# Reading the interface between a minibinder and a phage head-tail adaptor

The target is a phage head-tail adaptor from Peptoniphilus, or possibly one domain of it: MQKTTVVEAYRKAIESLYTGKCSVTVRETAKDQVTKVSGLKEVTKFEDIPCRLSFSSGKNTDEEFTTSSESTFTLFVAPEIDIPLNSKIKVTQNNYEFNIQNTKLKSYASHNEYLCVEFTRWA

The starting design is a 64-residue minibinder: SQKEINERLKRRLIAIAAQAIGLVAEFKRVDKENGGRSTPESERLLDQIRKLANLAFKVAEAIQ

A model of the two together, with the target as the first chain:
């Protein structure tokens, strides 16, 4: 009982920081029902997911604009949001738009954190 | 007694929650001042909030 109440309280607090929204797209093998030809197709798995995108995961602490080459991101989402590895994630946060790709999950009781890099193209 | 231990743990959870609420409020102020961009200070606050959440769950697990 008390564990559930604590988790819900901390989840609500963390989720109050989610000023962004994200959508998640994966690439799956799909068969065209008309041609019967299999191909790779983009499929949206999640839309309008509240999130928080954090930039500074490296040791580039006090540099004001060190987003030039090695930008990494941490994406905070609700704990039930299970994003497949290497998904394309579009984030809109405070009038900024980011296209990122998740590479690693750290799961907590109150949220999930996805380590992400800039999305440039499918592998 | 187990009842006394549980009461002390519950009071500790309340204190941790109060601290976390304060950090969330501070994060929101810093975030607003920086137009929603991450900064070293906002990142530090997020890290502190994450650590308190982990501590709270560990304390809650000890309550019987």
């Amino acid at each position: 009982m008390q564990k559930t109440t604590v988790v819900e309280a901390y989840r609500k607090a963390i989720e109050s920081l989610y000023t962004g929204k994200c959508s998640v797209t994966v690439r799956e093998t799909a068969k065209d029902q008309v041609t019967k030809v299999s191909g790779l197709k983009e499929v949206t798995k999640f839309e309008d997911i509240p999130c928080r995108l954090s930039f500074s995961s490296g040791k580039n602490t006090d540099e004001e604009f060190t987003t030039s080459s090695e930008s990494t991101f941490t994406l905070f989402v609700a704990p039930e949001i299970d994003i497949p590895l290497n998904s394309k994630i579009k984030v809109t946060q405070n009038n900024y738009e980011f296209n990122i790709q998740n590479t690693k999950l750290k799961s907590y009781a109150s949220h999930n954190e996805y380590l992400c890099v800039e999305f440039t193209r499918w592998a | 007694s187990q009842k006394e231990i549980n009461e002390r743990l519950k009071r500790r959870l309340i204190a941790i929650a109060a601290q976390a609420i304060g950090l969330v409020a501070e994060f929101k102020r810093v975030d607003k001042e920086n137009g929603g961009r991450s900064t070293p200070e906002s990142e530090r606050l997020l890290d502190q909030i994450r650590k308190l959440a982990n501590l709270a769950f560990k304390v809650a697990e000890a309550i019987q």

The site spans a target helix bearing Val6, Tyr10, Ile14 and Leu17, strands bearing Arg52, Ser54, Phe76, Tyr108 and Glu113, and nearby loops. The binder covers it with two helices joined by a loop. All structures and binding changes here are computed predictions, not laboratory measurements.

Each mutant is made from the best design so far, called the reference, and is compared with it. A mutation is carried forward only if its mutant ranks higher.

## 1. Phe27 to Ile

What happens when Phe27, in the binder's first helix, becomes isoleucine? The mutant ranks lower. The phenyl ring lies against the target's Leu17 and Arg52, but the mutant cannot be placed reliably on the target, so its contacts offer no explanation.

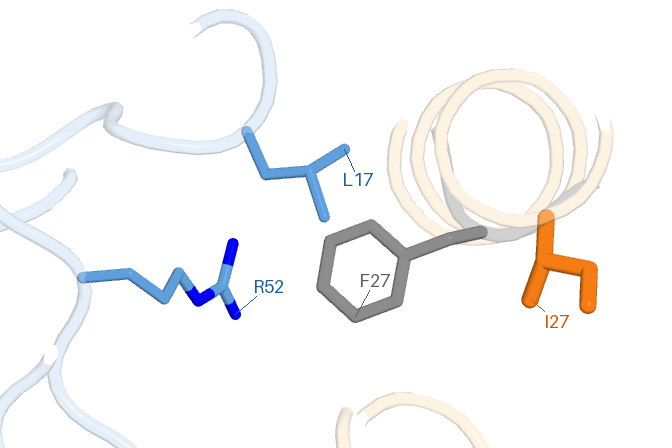
Phe27 to Ile, overlaid on the reference pose, with the old side chain in gray, the new in orange, and target Leu17 and Arg52 in blue. Here and below, any dashes link polar atoms that lie close in one sampled model; the text counts only contacts that most of the models share.

## 2. Phe57 to Tyr

Does adding a hydroxyl to Phe57, in the binder's second helix, matter? The ranking stays about level. Tyrosine keeps the contact with target Ala109 and adds target Val7, while binder Ser38 and Ala56 lose their packing on target Phe55 and Tyr10, respectively. The gains and losses may cancel.

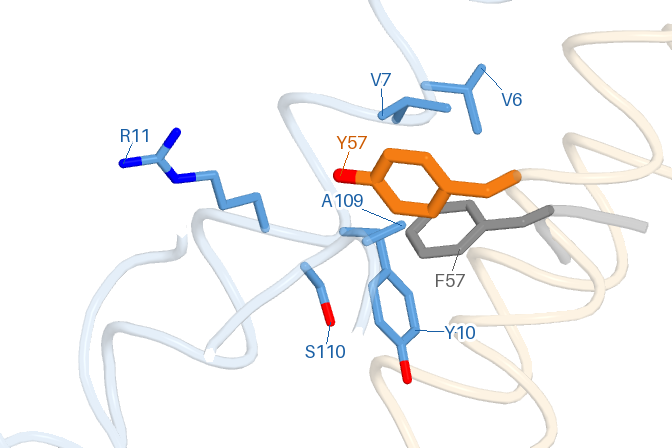
Phe57 to Tyr, with target Val7, Tyr10, Arg11 and Ala109.

## 3. Phe57 to Asp

And if the same ring gives way to a short, acidic aspartate? The calculation strongly favors this mutant, which becomes the reference. Where phenylalanine simply rested on target Ala109, aspartate hydrogen-bonds to the target's Tyr10 and Ala109 backbone, and packs against its Tyr108 and Ala109.

Elsewhere, binder Ile21, Gly35 and Leu46 gain contacts, while binder Ala20 loses its hold on target Tyr10. The likely lesson is that this corner offers hydrogen-bond donors that a phenyl ring leaves unused.

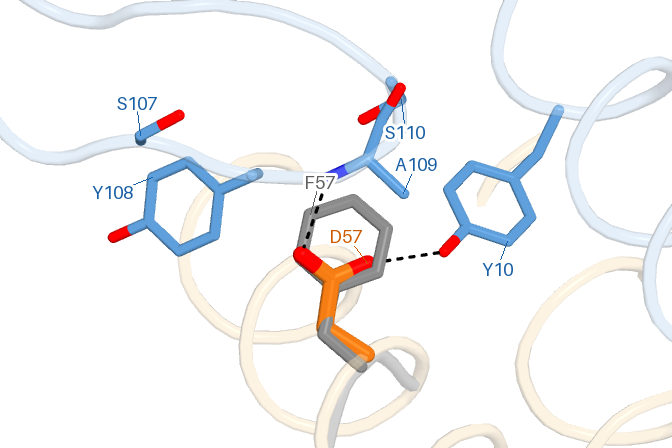
Phe57 to Asp, with the old binder overlaid on the new pose beside target Tyr10, Tyr108 and Ala109.

## 4. Asp57 to Ile

How does a hydrophobic isoleucine compare with that aspartate? It ranks lower. The hydrogen bonds to target Tyr10 and Ala109 disappear, the binder shifts, and the new side chain settles against target Lys3 and Val7. Nonpolar packing apparently cannot replace the polar attachment.

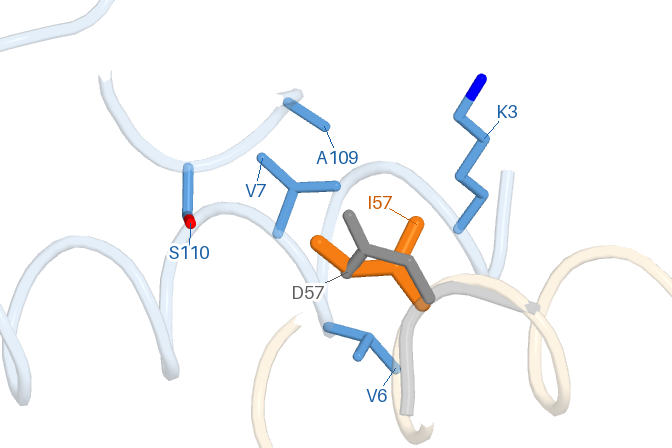
Asp57 to Ile, with the old binder overlaid on the new pose beside target Lys3, Val7 and Ala109.

## 5. Phe27 to Leu

Back in the first helix, what does leucine do in place of Phe27? This mutant ranks higher and is the new reference. Leucine keeps the ring's contact with target Leu17 and gives up target Arg52, which does not by itself explain a gain. Since isoleucine is disfavored here, shape may matter: leucine branches farther from the backbone and generally fits a helix more easily.

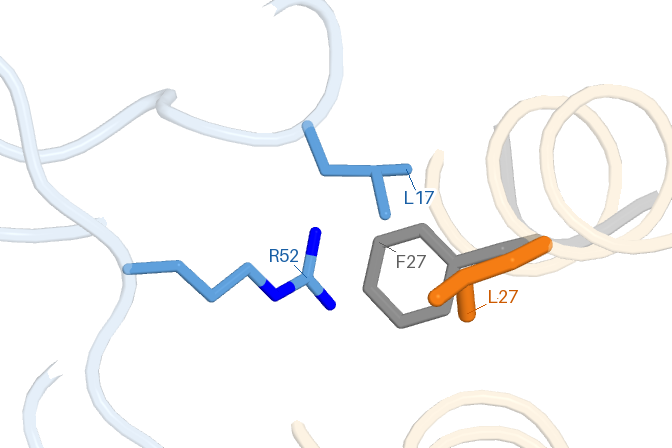
Phe27 to Leu, beside target Leu17 and Arg52.

## 6. Arg37 to Leu

What if Arg37, in the binder's loop, becomes leucine? The calculation disfavors it. A salt bridge to target Asp62 is exchanged for packing against target Tyr96. Farther away, binder Val24 gains target Ile14 and binder Leu46 loses target Ser54. The charge pair is probably worth more than its nonpolar replacement.

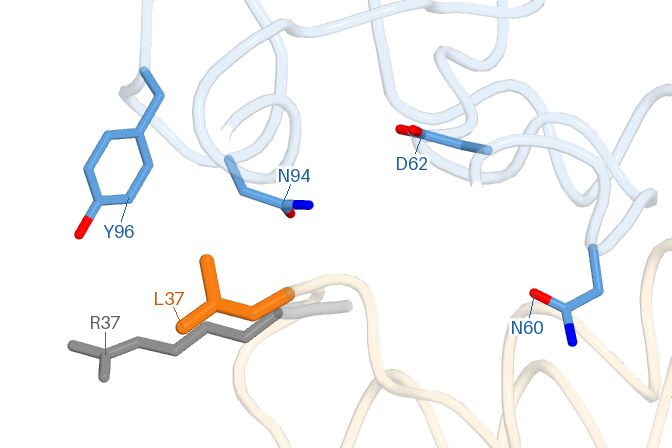
Arg37 to Leu, with target Asn60, Asp62, Asn94 and Tyr96.

## 7. Asp57 to Val

Valine is close to aspartate in size, so how does it fare at binder position 57? It ranks far lower. Unable to form aspartate's hydrogen bonds to target Tyr10 and Ala109, it only grazes the latter. The binder shifts, and its Ala60 loses a backbone hydrogen bond to target Lys3. Small size alone seems insufficient.

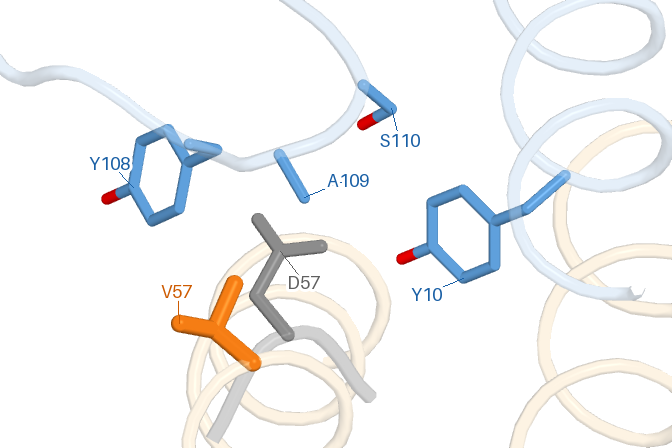
Asp57 to Val, with target Tyr10, Tyr108, Ala109 and Ser110.

## 8. Ile14 to Thr

What follows when the binder's Ile14, in the first helix, becomes the smaller, polar threonine? The mutant is disfavored. Both side chains merely brush target Val6, so the contacts leave this result unexplained.

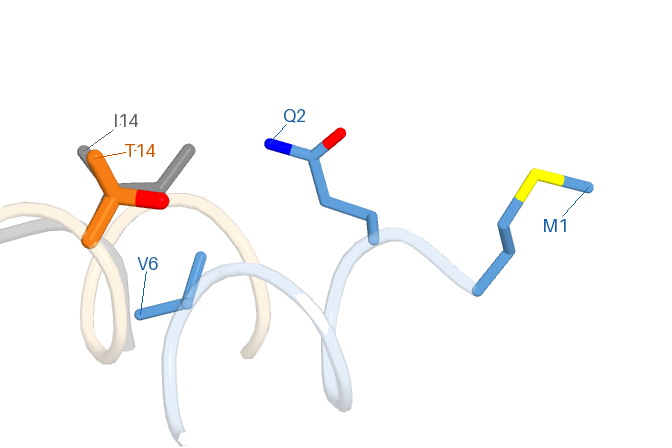
Binder Ile14 to Thr, near target Met1, Gln2 and Val6.

## 9. Leu46 to Val

How much changes if Leu46, in the second helix, is shortened to valine? The mutant ranks far below the reference. Leucine lies against target Ser54 and Phe76, whereas valine meets target Arg52 and Phe76. Leucine's reach may fit these strands more snugly, and valine's weaker preference for helices could add to the cost.

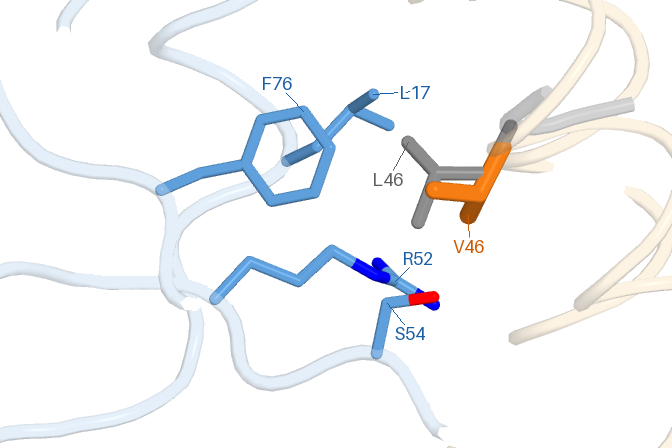
Leu46 to Val, with target Leu17, Arg52, Ser54 and Phe76.

## 10. Arg50 to Asn

One turn along that helix, what does asparagine do in place of Arg50? It ranks lower. Arginine touches target Phe76 and Glu113 and forms a salt bridge with the glutamate, while the short, neutral amide retains only Phe76. Losing the charge pair is the likely cause.

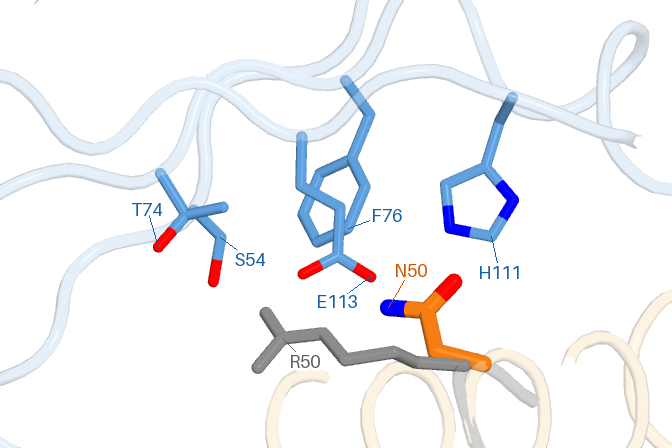
Arg50 to Asn, with target Phe76, His111 and Glu113.

## 11. Ala53 to Leu

What comes of enlarging Ala53, in the second helix, to leucine? The ranking hardly moves, and alanine stays. Light touches on target Tyr10, Ile14 and His111 become full packing contacts, but binder Arg50 loses its salt bridge to target Glu113. One effect may offset the other.

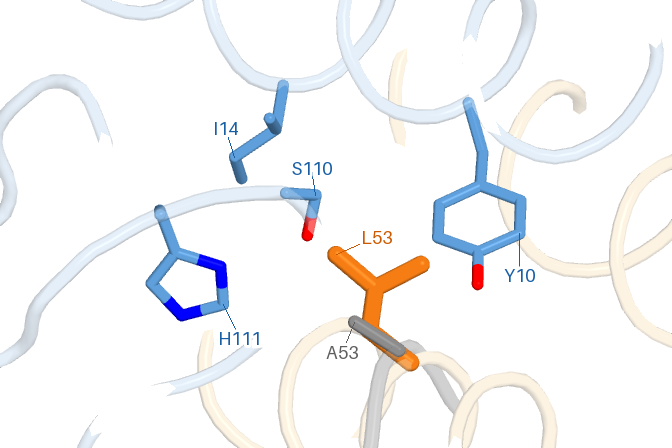
Ala53 to Leu, among target Tyr10, Ile14, Ser110 and His111.

## 12. Gly35 to Leu

How does the design respond when Gly35, in its loop, acquires a leucine side chain? The calculation disfavors the change. Glycine skims target Asn94, and leucine does little more against target Phe55 and Asn94. The binder shifts, gaining some contacts but losing the hydrogen bonds from its Gly36 backbone to target Asn94 and from its Glu43 to target Ser54. Glycine may permit a loop shape that leucine resists.

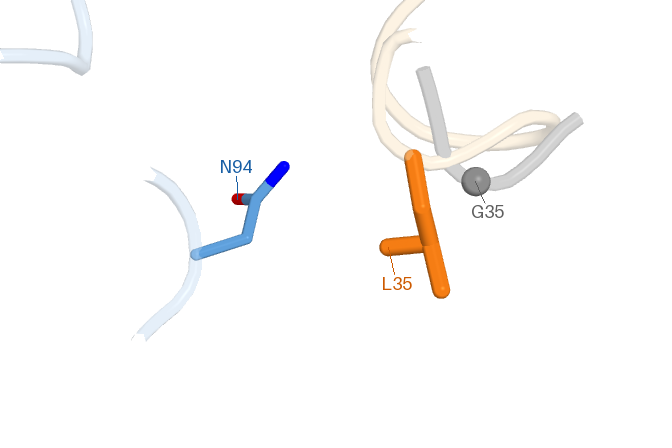
Gly35 to Leu, with the old binder overlaid on the new pose near target Asn94.

## 13. Asn54 to Ile

What if the polar Asn54, in the second helix, becomes isoleucine? The mutant is favored and takes over as the reference. Both residues lie against target Tyr108, but a hydrocarbon plausibly suits the aromatic ring better.

Other adjustments may contribute. Binder Ile14 and Ala53 gain packing on the target helix, binder Leu13 and Leu46 lose some contact, and binder Arg50 comes close to the similarly charged target Lys106.

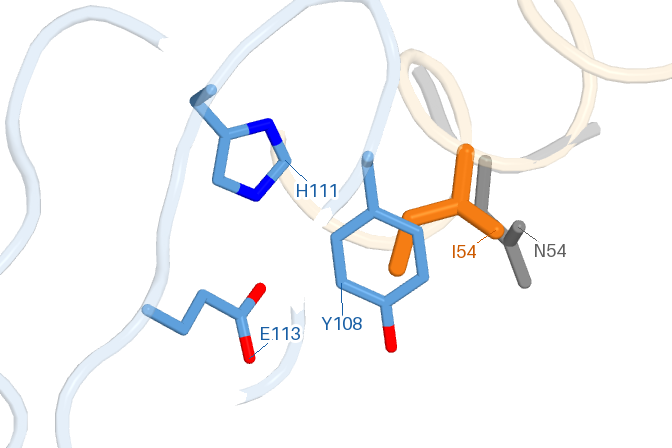
Asn54 to Ile, with target Tyr108, His111 and Glu113.

## 14. Asp57 to Glu

What happens if binder position 57 keeps its charge but grows by one methylene? Glutamate ranks far lower. In this reference, aspartate forms a salt bridge with target Arg11 and hydrogen-bonds to the target's Tyr10, Ser110 and the backbone of Ala109 and Ser110. Glutamate packs against target Tyr108 and Ala109, but of those polar links it keeps only the Ala109 bond. The network appears to need the carboxylate at aspartate's distance from the backbone.

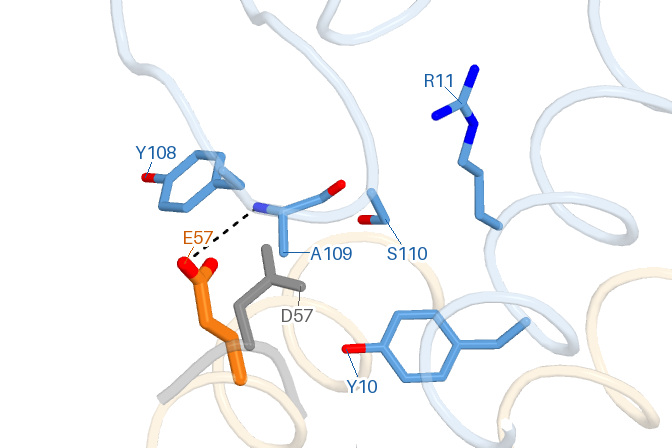
Asp57 to Glu, with target Tyr10, Arg11, Ala109 and Ser110.

## 15. Ala20 to Ile

Does a bulkier isoleucine in place of Ala20, in the first helix, make a difference? The two rank about equally, so the reference stands. Alanine has no consistent partner, while isoleucine reaches target Tyr10 and Ile14. However, binder Ile21 and Ala53 lose those same partners, respectively, suggesting that packing is merely redistributed.

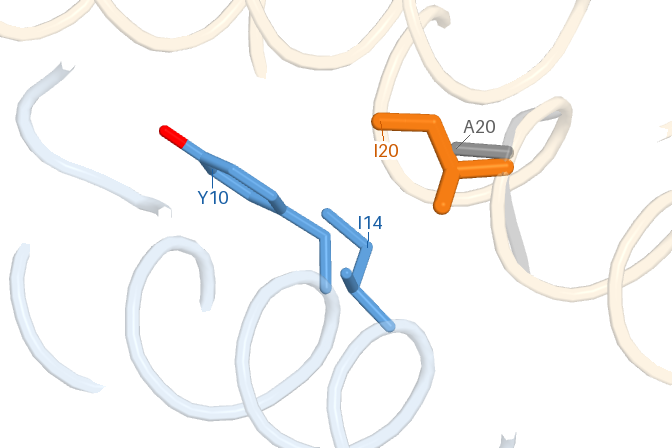
Ala20 to Ile, beside target Tyr10 and Ile14.

## 16. Ile14 to Lys

How does a charged lysine fare in place of the binder's Ile14? The calculation shows no clear preference, and isoleucine is retained. Packing on target Val6 fades to a light touch, and binder Asp57 loses its salt bridge to target Arg11. The contacts do not explain why lysine is tolerated when threonine was disfavored, though lysine generally suits helices better.

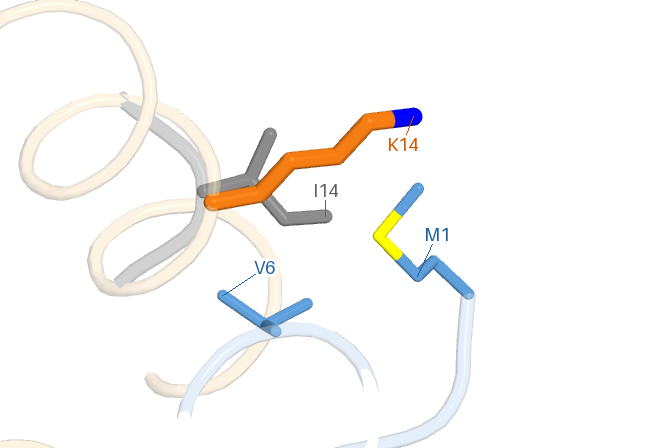
Binder Ile14 to Lys, near target Met1 and Val6.

## 17. Asp31 to Leu

What is the effect of turning Asp31, in the first helix, into leucine? The rank is essentially unchanged, and aspartate stays. Its salt bridge to target Arg52 gives way to a glancing contact, while binder Lys28 gains packing on target Leu17. Either this bridge contributes little or the new packing compensates.

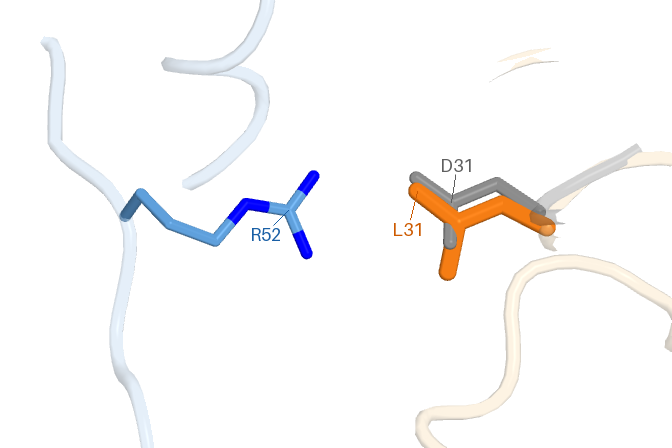
Asp31 to Leu, beside target Arg52.

## 18. Ala56 to Lys

What does lysine do in place of Ala56, in the second helix? The calculation strongly disfavors it. Both residues contact target Tyr10, but the packing around that ring rearranges: binder Ala20, Ile49 and Leu52 now engage it, while binder Ala17 lets go. Binder Ile14 and Ile21 also lose target Val6 and Ala9, respectively. The long, charged side chain probably crowds a space suited to a methyl group.

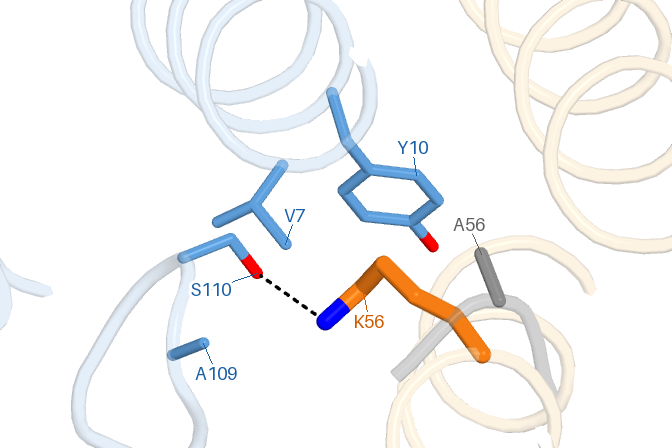
Ala56 to Lys, with target Val7, Tyr10, Ala109 and Ser110.

## What does this target want from a binder?

The best design carries Phe27 to Leu, Asn54 to Ile and Phe57 to Asp: SQKEINERLKRRLIAIAAQAIGLVAELKRVDKENGGRSTPESERLLDQIRKLAILADKVAEAIQ

It ranks far higher than the start, and its interface is predicted with confidence.

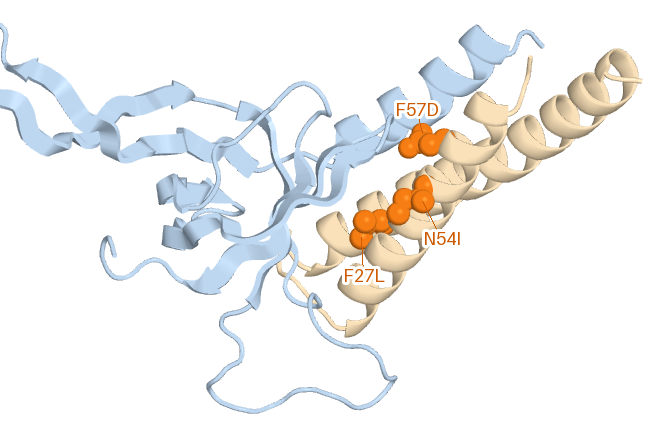
The final complex, with the target in pale blue, the binder in pale orange, and side chains that differ from the start as orange spheres.

Above all, the predictions favor aspartate at binder position 57, where it links the target's Tyr10 to the loop at Ala109 and Ser110. None of the aromatic, aliphatic or longer acidic residues tried matches it. Along the same binder helix, they favor Leu46 against target Phe76, Arg50 paired with target Glu113, hydrophobic Ile54 on target Tyr108, and small Ala56 beside target Tyr10. Elsewhere in the binder, they prefer Leu27 against target Leu17, and flexible Gly35 and positively charged Arg37 in the loop.

The calculation argues against the beta-branched replacements tried at binder positions 14, 27 and 46, against removing the charge at 37 or 50, and against leucine at 35 or lysine at 56. Extra bulk at 20 or 53 brings no clear predicted gain, while lysine at 14 and leucine at 31 are tolerated. Overall, the predictions favor well-placed polar groups and closely fitting hydrophobic side chains over simply adding contact.